Nanobody substitutions against ribonuclease VapC

The target is VapC, a bacterial ribonuclease of the kind found in toxin-antitoxin systems.

Target sequence: MEAASRRHRAGRARVHGRARQRSDHRRDGAGRERRVVTPLLDVNVLVALAWPTHVHHDTAVDWFTSRGGRPWATAAIVQLGFIRVSSNRRILPDARSPGEAAAVLRALTGVEGHEFWIDDVEPARAEWAQQDRLTGYQQVTDAHLLALAERHDGCLATFDRQLPALTSDPSRVNLLEPNP

The binder is a nanobody (VHH) of 126 residues.

Starting sequence: DVQLVESGGGLVQAGGSLRLSCAASGFGFEFHIMYWGRQAPGKGREWVSGIAGLTGDTAYASSVKGRFTISRDNAKNTLYLQMNNLKPEDTALYYCVKLYKSAALSLGGSIDDAYWGQGTQVTVSS

Here is the predicted structure of the unmutated complex.
């Protein structure tokens, strides 16, 4: 919706997140006992991080940097999704060639903490496929990403509000919400 | 807290070169467009150059194009400005700049609604 604009809202001020570090109880570690849940990043989070004109860019960057360098993951399917979206002018105003989009992805995956997860989940044998739990074609990739995250004992980070409904364990989805 | 600390300014004769640096902290540097701005004595603030975070795309004000080169090192959270063939008209306080909102501006244009560092003085003598 809102494209890059030279006009900035006066008085709006500071980016929140990092300036505050609110609620840092000690986690050292973390305050949570050693439980470190590595997020697999959905395509929509990767695109939001990479492209400053994306409506969720600031939210994604604030979330990502609040993690302080903790591990984060991608897999081939989300990397391919990133390249496809970032080279599609109907989706991204500043779309690049596929090779240029891949170069941006290389820069993004060079940020501290990145893990590349091998996709070792076979969709034909996945629990969701055998239990016929999906209602539409658009859920198939999301279900696969959730299964992959579960396989790696992680979670799926996404802006898609429909994803929590695809799992019986809501802690497997880290739903990012836009800042006010 | 966003912090931007410039260094590398000084006095140089016309035709000379300087390299400015900006140490940045308190935000995801690698994801943000960064800018150099300047303010000459008695004048308003002027956009000089911008550089995208991940793509590295650059843009320059016409008055400095071909003489100044903006660059960044995302691993060190540092922004640079290499200034060559300096002219007395380049005399100014130079600032590292980060906009409040990333989606508000591309590589060039107004940088008024932004975090500005303390500045580093560049003085070019004839």
């Amino acid at each position: 919706m809102e494209a890059a604009s030279r006009r900035h809202r006066a008085g709006r001020a500071r980016v929140h997140g990092r300036a505050r570090q609110r609620s840092d109880h000690r986690r050292d570690g973390a305050g949570r006992e050693r439980r470190v849940v590595t997020p697999l990043l959905d395509v929509n989070v990767l695109v939001a991080l990479a492209w400053p004109t994306h409506v969720h860019h600031d939210t994604a960057v604030d979330w990502f940097t609040s993690r302080g360098g903790r591990p984060w993951a991608t897999a081939a399917i989300v990397q391919l999704g990133f390249i496809r979206v970032s080279s599609n002018r109907r989706i991204l105003p500043d779309a690049r060639s596929p090779g240029e989009a891949a170069a941006v992805l290389r820069a993004l995956t060079g940020v501290e903490g990145h893990e590349f997860w091998i996709d070792d989940v076979e969709p034909a044998r996945a629990e969701w496929a055998q239990q016929d739990r999906l209602t539409g074609y658009q859920q198939v990739t999301d279900a696969h990403l959730l299964a992959l995250a579960e396989r790696h004992d992680g979670c799926l980070a996404t802006f898609d509000r429909q994803l929590p409904a695809l799992t019986s364990d809501p802690s497997r989805v880290n739903l990012l919400e836009p800042n006010p | 807290d966003v912090q931007l600390v410039e260094s590398g300014g000084g006095l140089v004769q016309a035709g000379g070169s300087l390299r400015l640096s900006c140490a940045a902290s308190g935000f995801g540097f690698e994801f943000h467009i960064m800018y150099w701005g300047r303010q000459a004595p008695g004048k308003g603030r002027e956009w000089v150059s911008g550089i995208a975070g991940l793509t590295g795309d650059t843009a320059y004000a016409s008055s400095v194009k071909g003489r100044f080169t903006i660059s960044r090192d995302n691993a060190k959270n540092t922004l640079y400005l290499q200034m060559n063939n300096l002219k007395p008209e380049d005399t100014a306080l130079y600032y590292c700049v980060k906009l409040y909102k990333s989606a508000a501006l591309s590589l060039g244009g107004s940088i008024d609604d932004a975090y500005w560092g303390q500045g580093t003085q560049v003085t070019v003598s004839s």

The site on the target combines helical residues (L49, A50, H57, D58, V61, F64, T65, V104, A107, L108) with loop residues (W51, P52, T53, R96, V111). Numbering runs sequentially along each chain, with no antibody scheme. All structures and outcomes here are computed, and none has been tested in the laboratory. Each variant is built on and compared with the template, the best design up to that point, which at first is the starting sequence. Substitutions are always in the binder.

1. Q: What follows from G28N in CDR1 together with A103T in CDR3? A: Computed binding goes down sharply, and the template stays. Binder G28 lies at the fringe of target V61 and T65, and binder A103 grazes target P52, but the variant cannot be placed reliably on the target. Larger side chains may crowd these spots, or the loop may need glycine's flexibility. Neither substitution can be blamed alone.

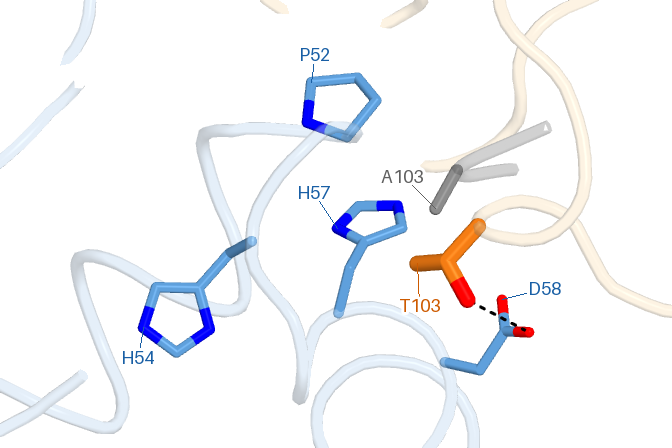
A103T near target P52, H54, H57 and D58, with the old side chain gray, the new one orange and the target's residues blue. Each close-up shows one of several predicted models, with close polar atoms joined by dashes; the text counts only contacts that most of the models share.

2. Q: How does T55S in CDR2 fare? A: It is predicted to be harmless, with no gain to justify keeping it. Binder T55 rests against target W51, whereas serine, one methyl group smaller, only brushes target R96 and V104 in a shifted pose. The tryptophan contact therefore seems dispensable.

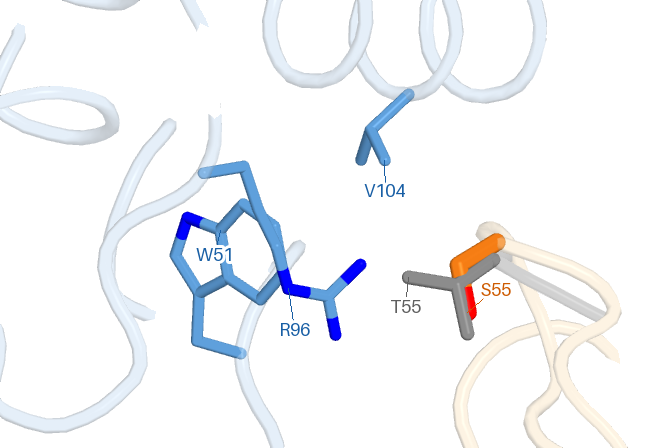
T55S with target W51, R96 and V104.

3. Q: What do L105Q and S110G, both in CDR3, do? A: Computed binding stays about level, so the template is unchanged. Neither original residue has a lasting contact with the target. The pose moves and binder Q105 skims target P52 and H57, while G110 remains out of contact. Such a light touch probably adds little.

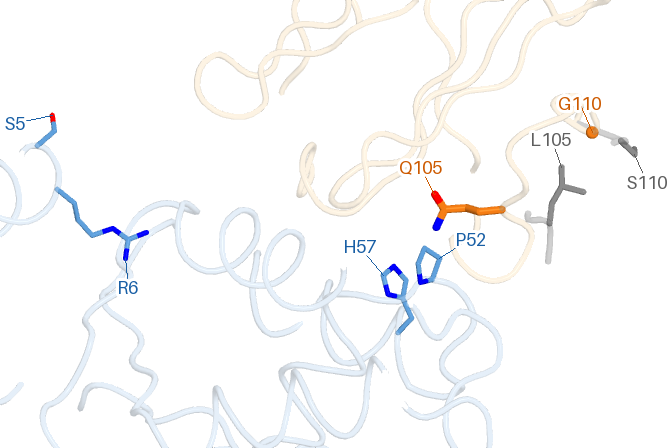
L105Q and S110G with target S5, R6, P52 and H57.

4. Q: What is the effect of Y100K in CDR3? A: The variant is roughly tied with the template by the score and is set aside. Neither tyrosine nor lysine engages the target steadily. The pose shifts, separating binder H32 from target V61 and binder T55 from target W51, which suggests that neither contact is critical here.

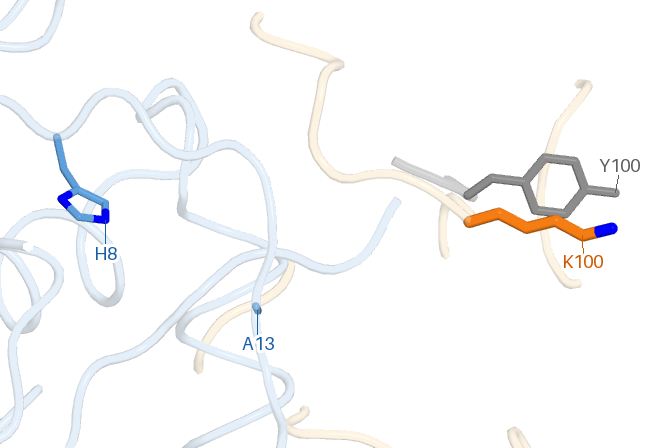
Y100K with target H8 and A13.

5. Q: How does F27Q in CDR1 combine with A104T in CDR3? A: The pair is predicted to be neutral and is not carried forward. Binder F27 has no stable contact, Q27 just reaches target T65 and G68, and position 104 stays free either way. In the altered pose, binder E30 settles against target V111, while binder H32 leaves target V61 and binder S102 loses its hydrogen bond to target D58. The gains and losses may cancel.

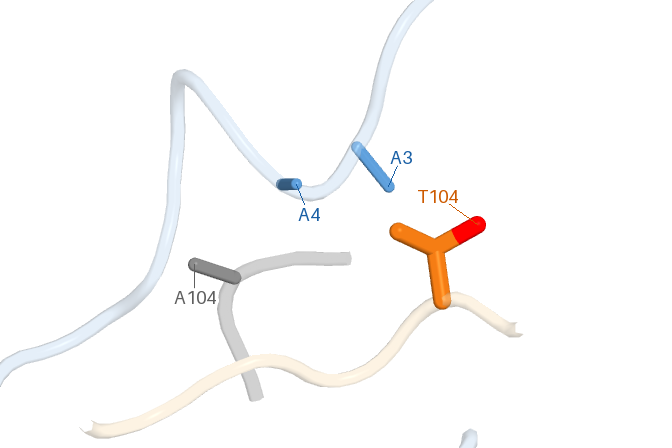
A104T near target A3 and A4, with the old binder laid onto the new pose.

6. Q: What happens with S102L in CDR3? A: It is predicted to be harmful and is dropped. Binder S102 sits against target H57 and hydrogen-bonds to target D58, but leucine merely grazes D58. As the pose changes, binder F31 also loses its backbone hydrogen bond to target H57, and binder H32 parts from target V61. A bulky side chain without a hydroxyl seems ill suited to this polar spot.

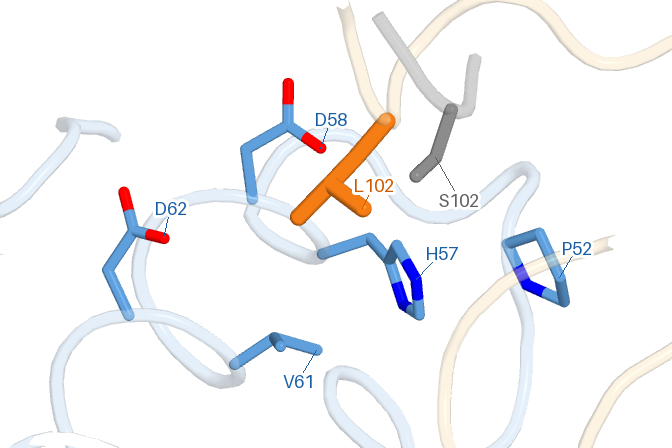
S102L with target P52, H57, D58, V61 and D62.

7. Q: Where do G28T in CDR1 and L54A in CDR2 lead? A: Computed binding falls steeply, and the template stands. Binder L54 nestles among target A50, V104, A107 and L108, and binder G28 borders target V61 and T65; the variant has no trustworthy pose. Alanine would leave much of that hydrophobic patch uncovered. However, variant 1 also replaces G28 and loses its pose, so either substitution could be responsible.

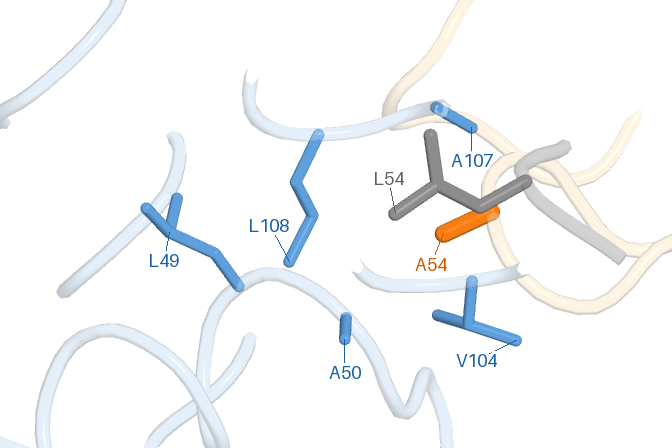
L54A with target L49, A50, V104, A107 and L108.

8. Q: What comes of E30R and H32R in CDR1? A: Computed binding goes up greatly, and this variant becomes the template. The pose shifts, and binder R30 lies against target V111, which E30 only brushes. Binder H32 contacts just target V61, whereas R32 keeps that contact, leans on target D58 and forms salt bridges with D58 and D62. A long, positive side chain suits these acidic helix residues and is a plausible source of the gain, though the two substitutions are not tested separately.

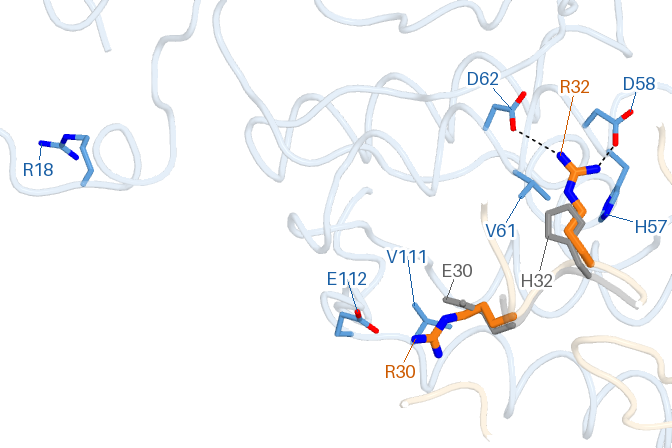
H32R and E30R with target residues including H57, D58, V61, D62 and V111.

9. Q: How do R30I and R32H in CDR1 compare with the template? A: The variant is inferior by the score, so both arginines stay. Binder I30 still meets target V111, but H32 only skims target H57, D58 and V61. Added contacts from binder L54 to target A107 and binder T55 to target R96 do not compensate. The likeliest cost is the loss of the salt bridges, since histidine is shorter than arginine and mostly uncharged.

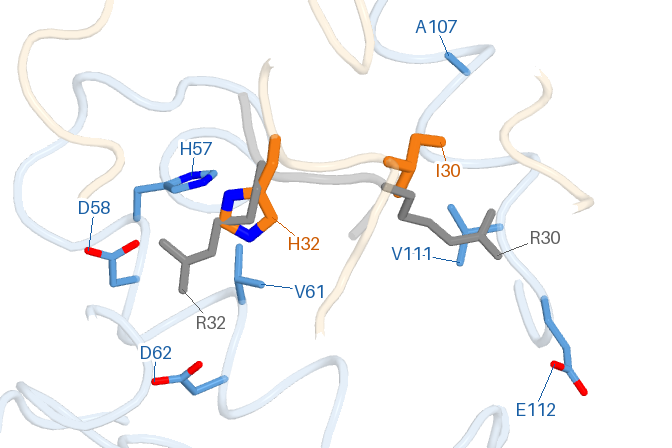
R32H and R30I with target residues including H57, D58, V61, D62 and V111.

10. Q: What does D57Y in CDR2 do? A: Computed binding goes down, and the aspartate is retained. Binder D57 makes a salt bridge with target R96. Tyrosine still lies against that arginine but has no negative charge, so the charge pairing appears to be worth more than contact alone.

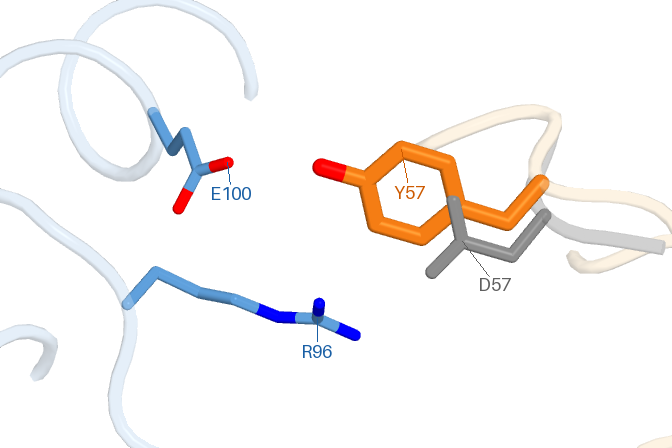
D57Y with target R96 and E100.

11. Q: What is the result of L54P in CDR2 with A104G in CDR3? A: The pair is predicted to be very harmful and is discarded. Binder L54 covers target A50 and V104, while proline reaches only A50. Binder A104 lightly touches target T53; G104 instead makes a backbone-to-backbone hydrogen bond with target P52, and binder A103 gains a contact with target V55. Poorer hydrophobic coverage or a loop distorted by proline could outweigh these additions, although the glycine may share the blame.

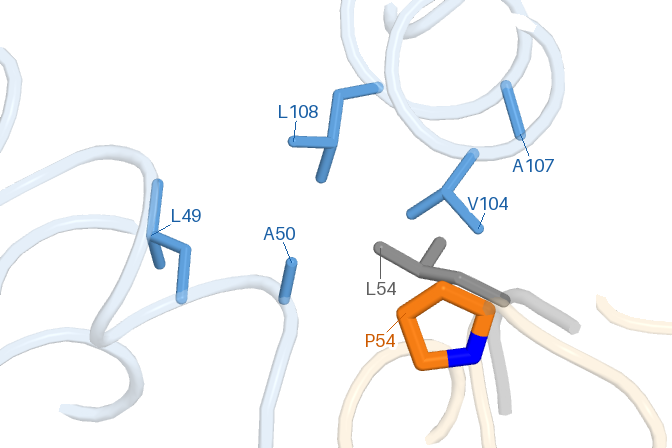
L54P with target L49, A50, V104, A107 and L108.

12. Q: How does S102N in CDR3 turn out? A: By the score it is inferior, and serine stays. In this template, binder S102 hydrogen-bonds to the backbone of target P52, uses its own backbone to bond to target D58, and touches target H57. Asparagine keeps both bonds but rests on P52 in place of H57. Taken with S102L, this suggests that small size matters here as well as polarity.

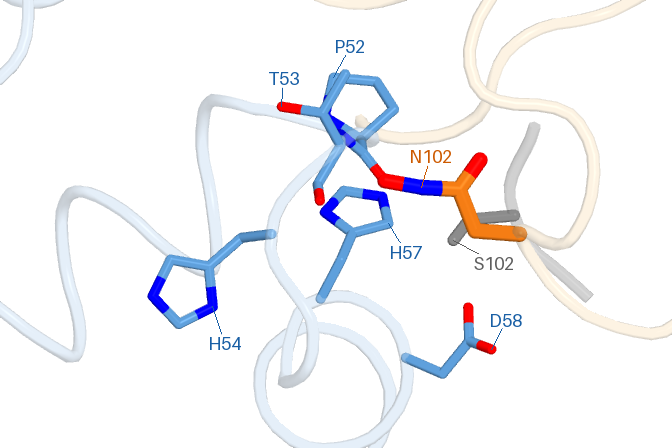
S102N with target P52, T53, H54, H57 and D58.

13. Q: What follows from F31L and R32H in CDR1? A: Computed binding drops a long way, leaving the template in place. Binder F31 fits among target L49, V61, F64 and L108; leucine retains only V61 and the backbone hydrogen bond to target H57. Binder H32 touches target V61 but lacks the salt bridges to target D58 and D62, while binder A103 picks up target V55. The drop exceeds that of variant 9, which also has R32H, so weaker hydrophobic contact probably adds to the loss of charge.

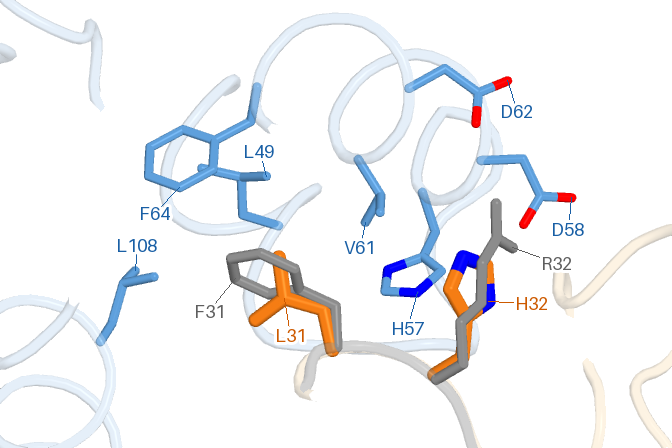
F31L and R32H with target L49, H57, D58, V61, D62, F64 and L108.

14. Q: What is the effect of G109L in CDR3? A: It is predicted to be helpful, and the variant becomes the template. Neither glycine nor leucine holds a contact with the target, though binder S102 now also rests against target P52. Leucine might steady the loop, but the contacts do not clearly explain the gain.

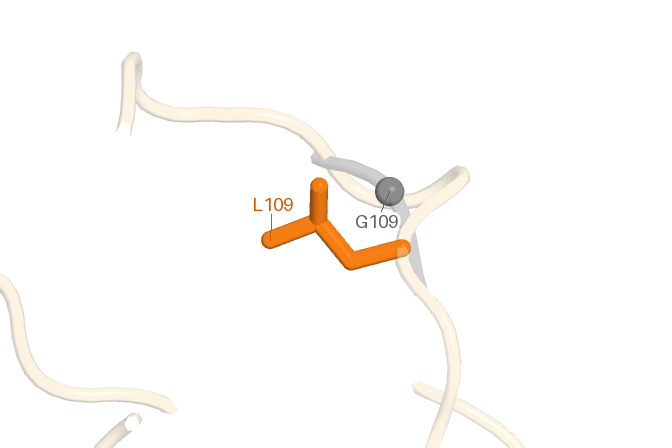
G109L, with no target residue close enough to be drawn.

15. Q: How does F31I in CDR1 fare? A: Computed binding hardly moves, and the template keeps F31. Isoleucine holds on to target L49, V61 and F64 but gives up L108 and the backbone hydrogen bond to target H57. Possibly in compensation, binder R32 presses against target D58 and regains a salt bridge with target D62, which this template lacks, and binder L54 reaches target A107. An aromatic ring seems optional if the side chain still fills most of the pocket.

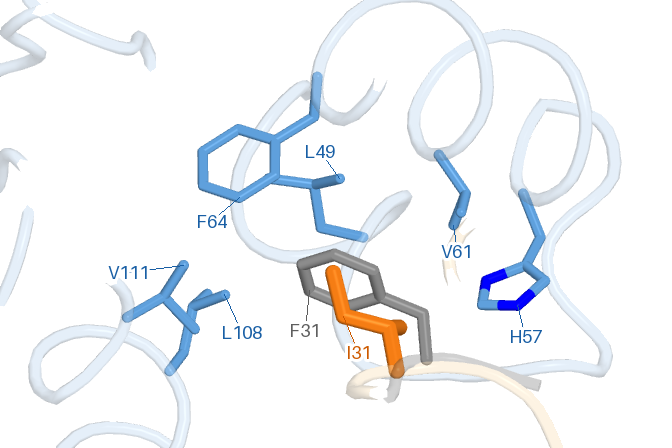
F31I with target L49, H57, V61, F64, L108 and V111.

16. Q: What do R30T and I33L in CDR1 do? A: They are predicted to be harmless but bring no advantage, so neither is adopted. Binder T30 only grazes target V111, where R30 makes fuller contact. Binder L33 meets target P52 as I33 does, and binder L54 adds target A107. This tolerance at position 30 hints that R32 is the more important arginine.

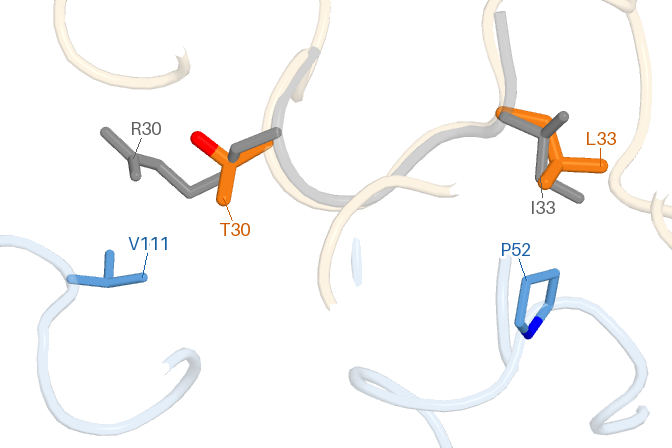
R30T and I33L with target P52 and V111.

The best design overall is variant 14, which carries E30R, H32R and G109L. Its computed binding is far above that of the starting design, and its interface is modelled with confidence.

Final sequence: DVQLVESGGGLVQAGGSLRLSCAASGFGFRFRIMYWGRQAPGKGREWVSGIAGLTGDTAYASSVKGRFTISRDNAKNTLYLQMNNLKPEDTALYYCVKLYKSAALSLGLSIDDAYWGQGTQVTVSS

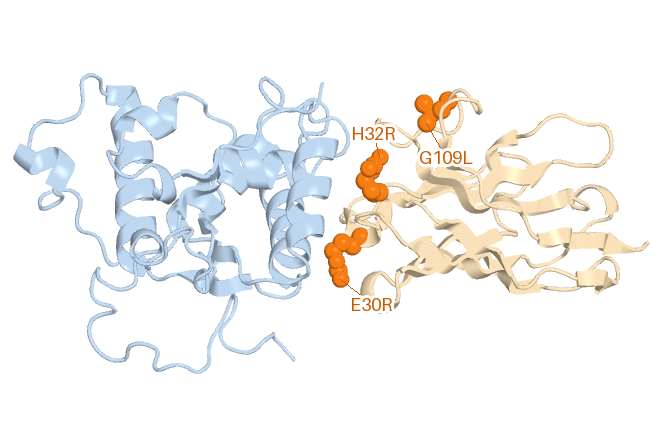
The whole final complex, with the target pale blue, the binder pale orange and the side chains that differ from the start as orange spheres.

For this target, the predictions favor hydrophobic anchors flanked by complementary charges. Binder position 31 needs a hydrophobic side chain that fills the pocket formed by target L49, V61, F64 and L108; phenylalanine and isoleucine both serve. Leucine at binder position 54 covers target A50 and V104, and isoleucine or leucine at 33 meets target P52. The favored charges are arginine at binder position 32, facing target D58 and sometimes D62, and aspartate at 57, facing target R96. Binder position 102 does best with a small serine that hydrogen-bonds to target P52 and D58. Positions 30 and 55 look more forgiving, and leucine at 109 is favored despite having no steady contact.

The predictions argue against tyrosine at binder position 57 and against larger residues at 102. They also discourage replacing G28 or L54, placing leucine at 31 and returning to histidine at 32, although each of these is seen only alongside another substitution.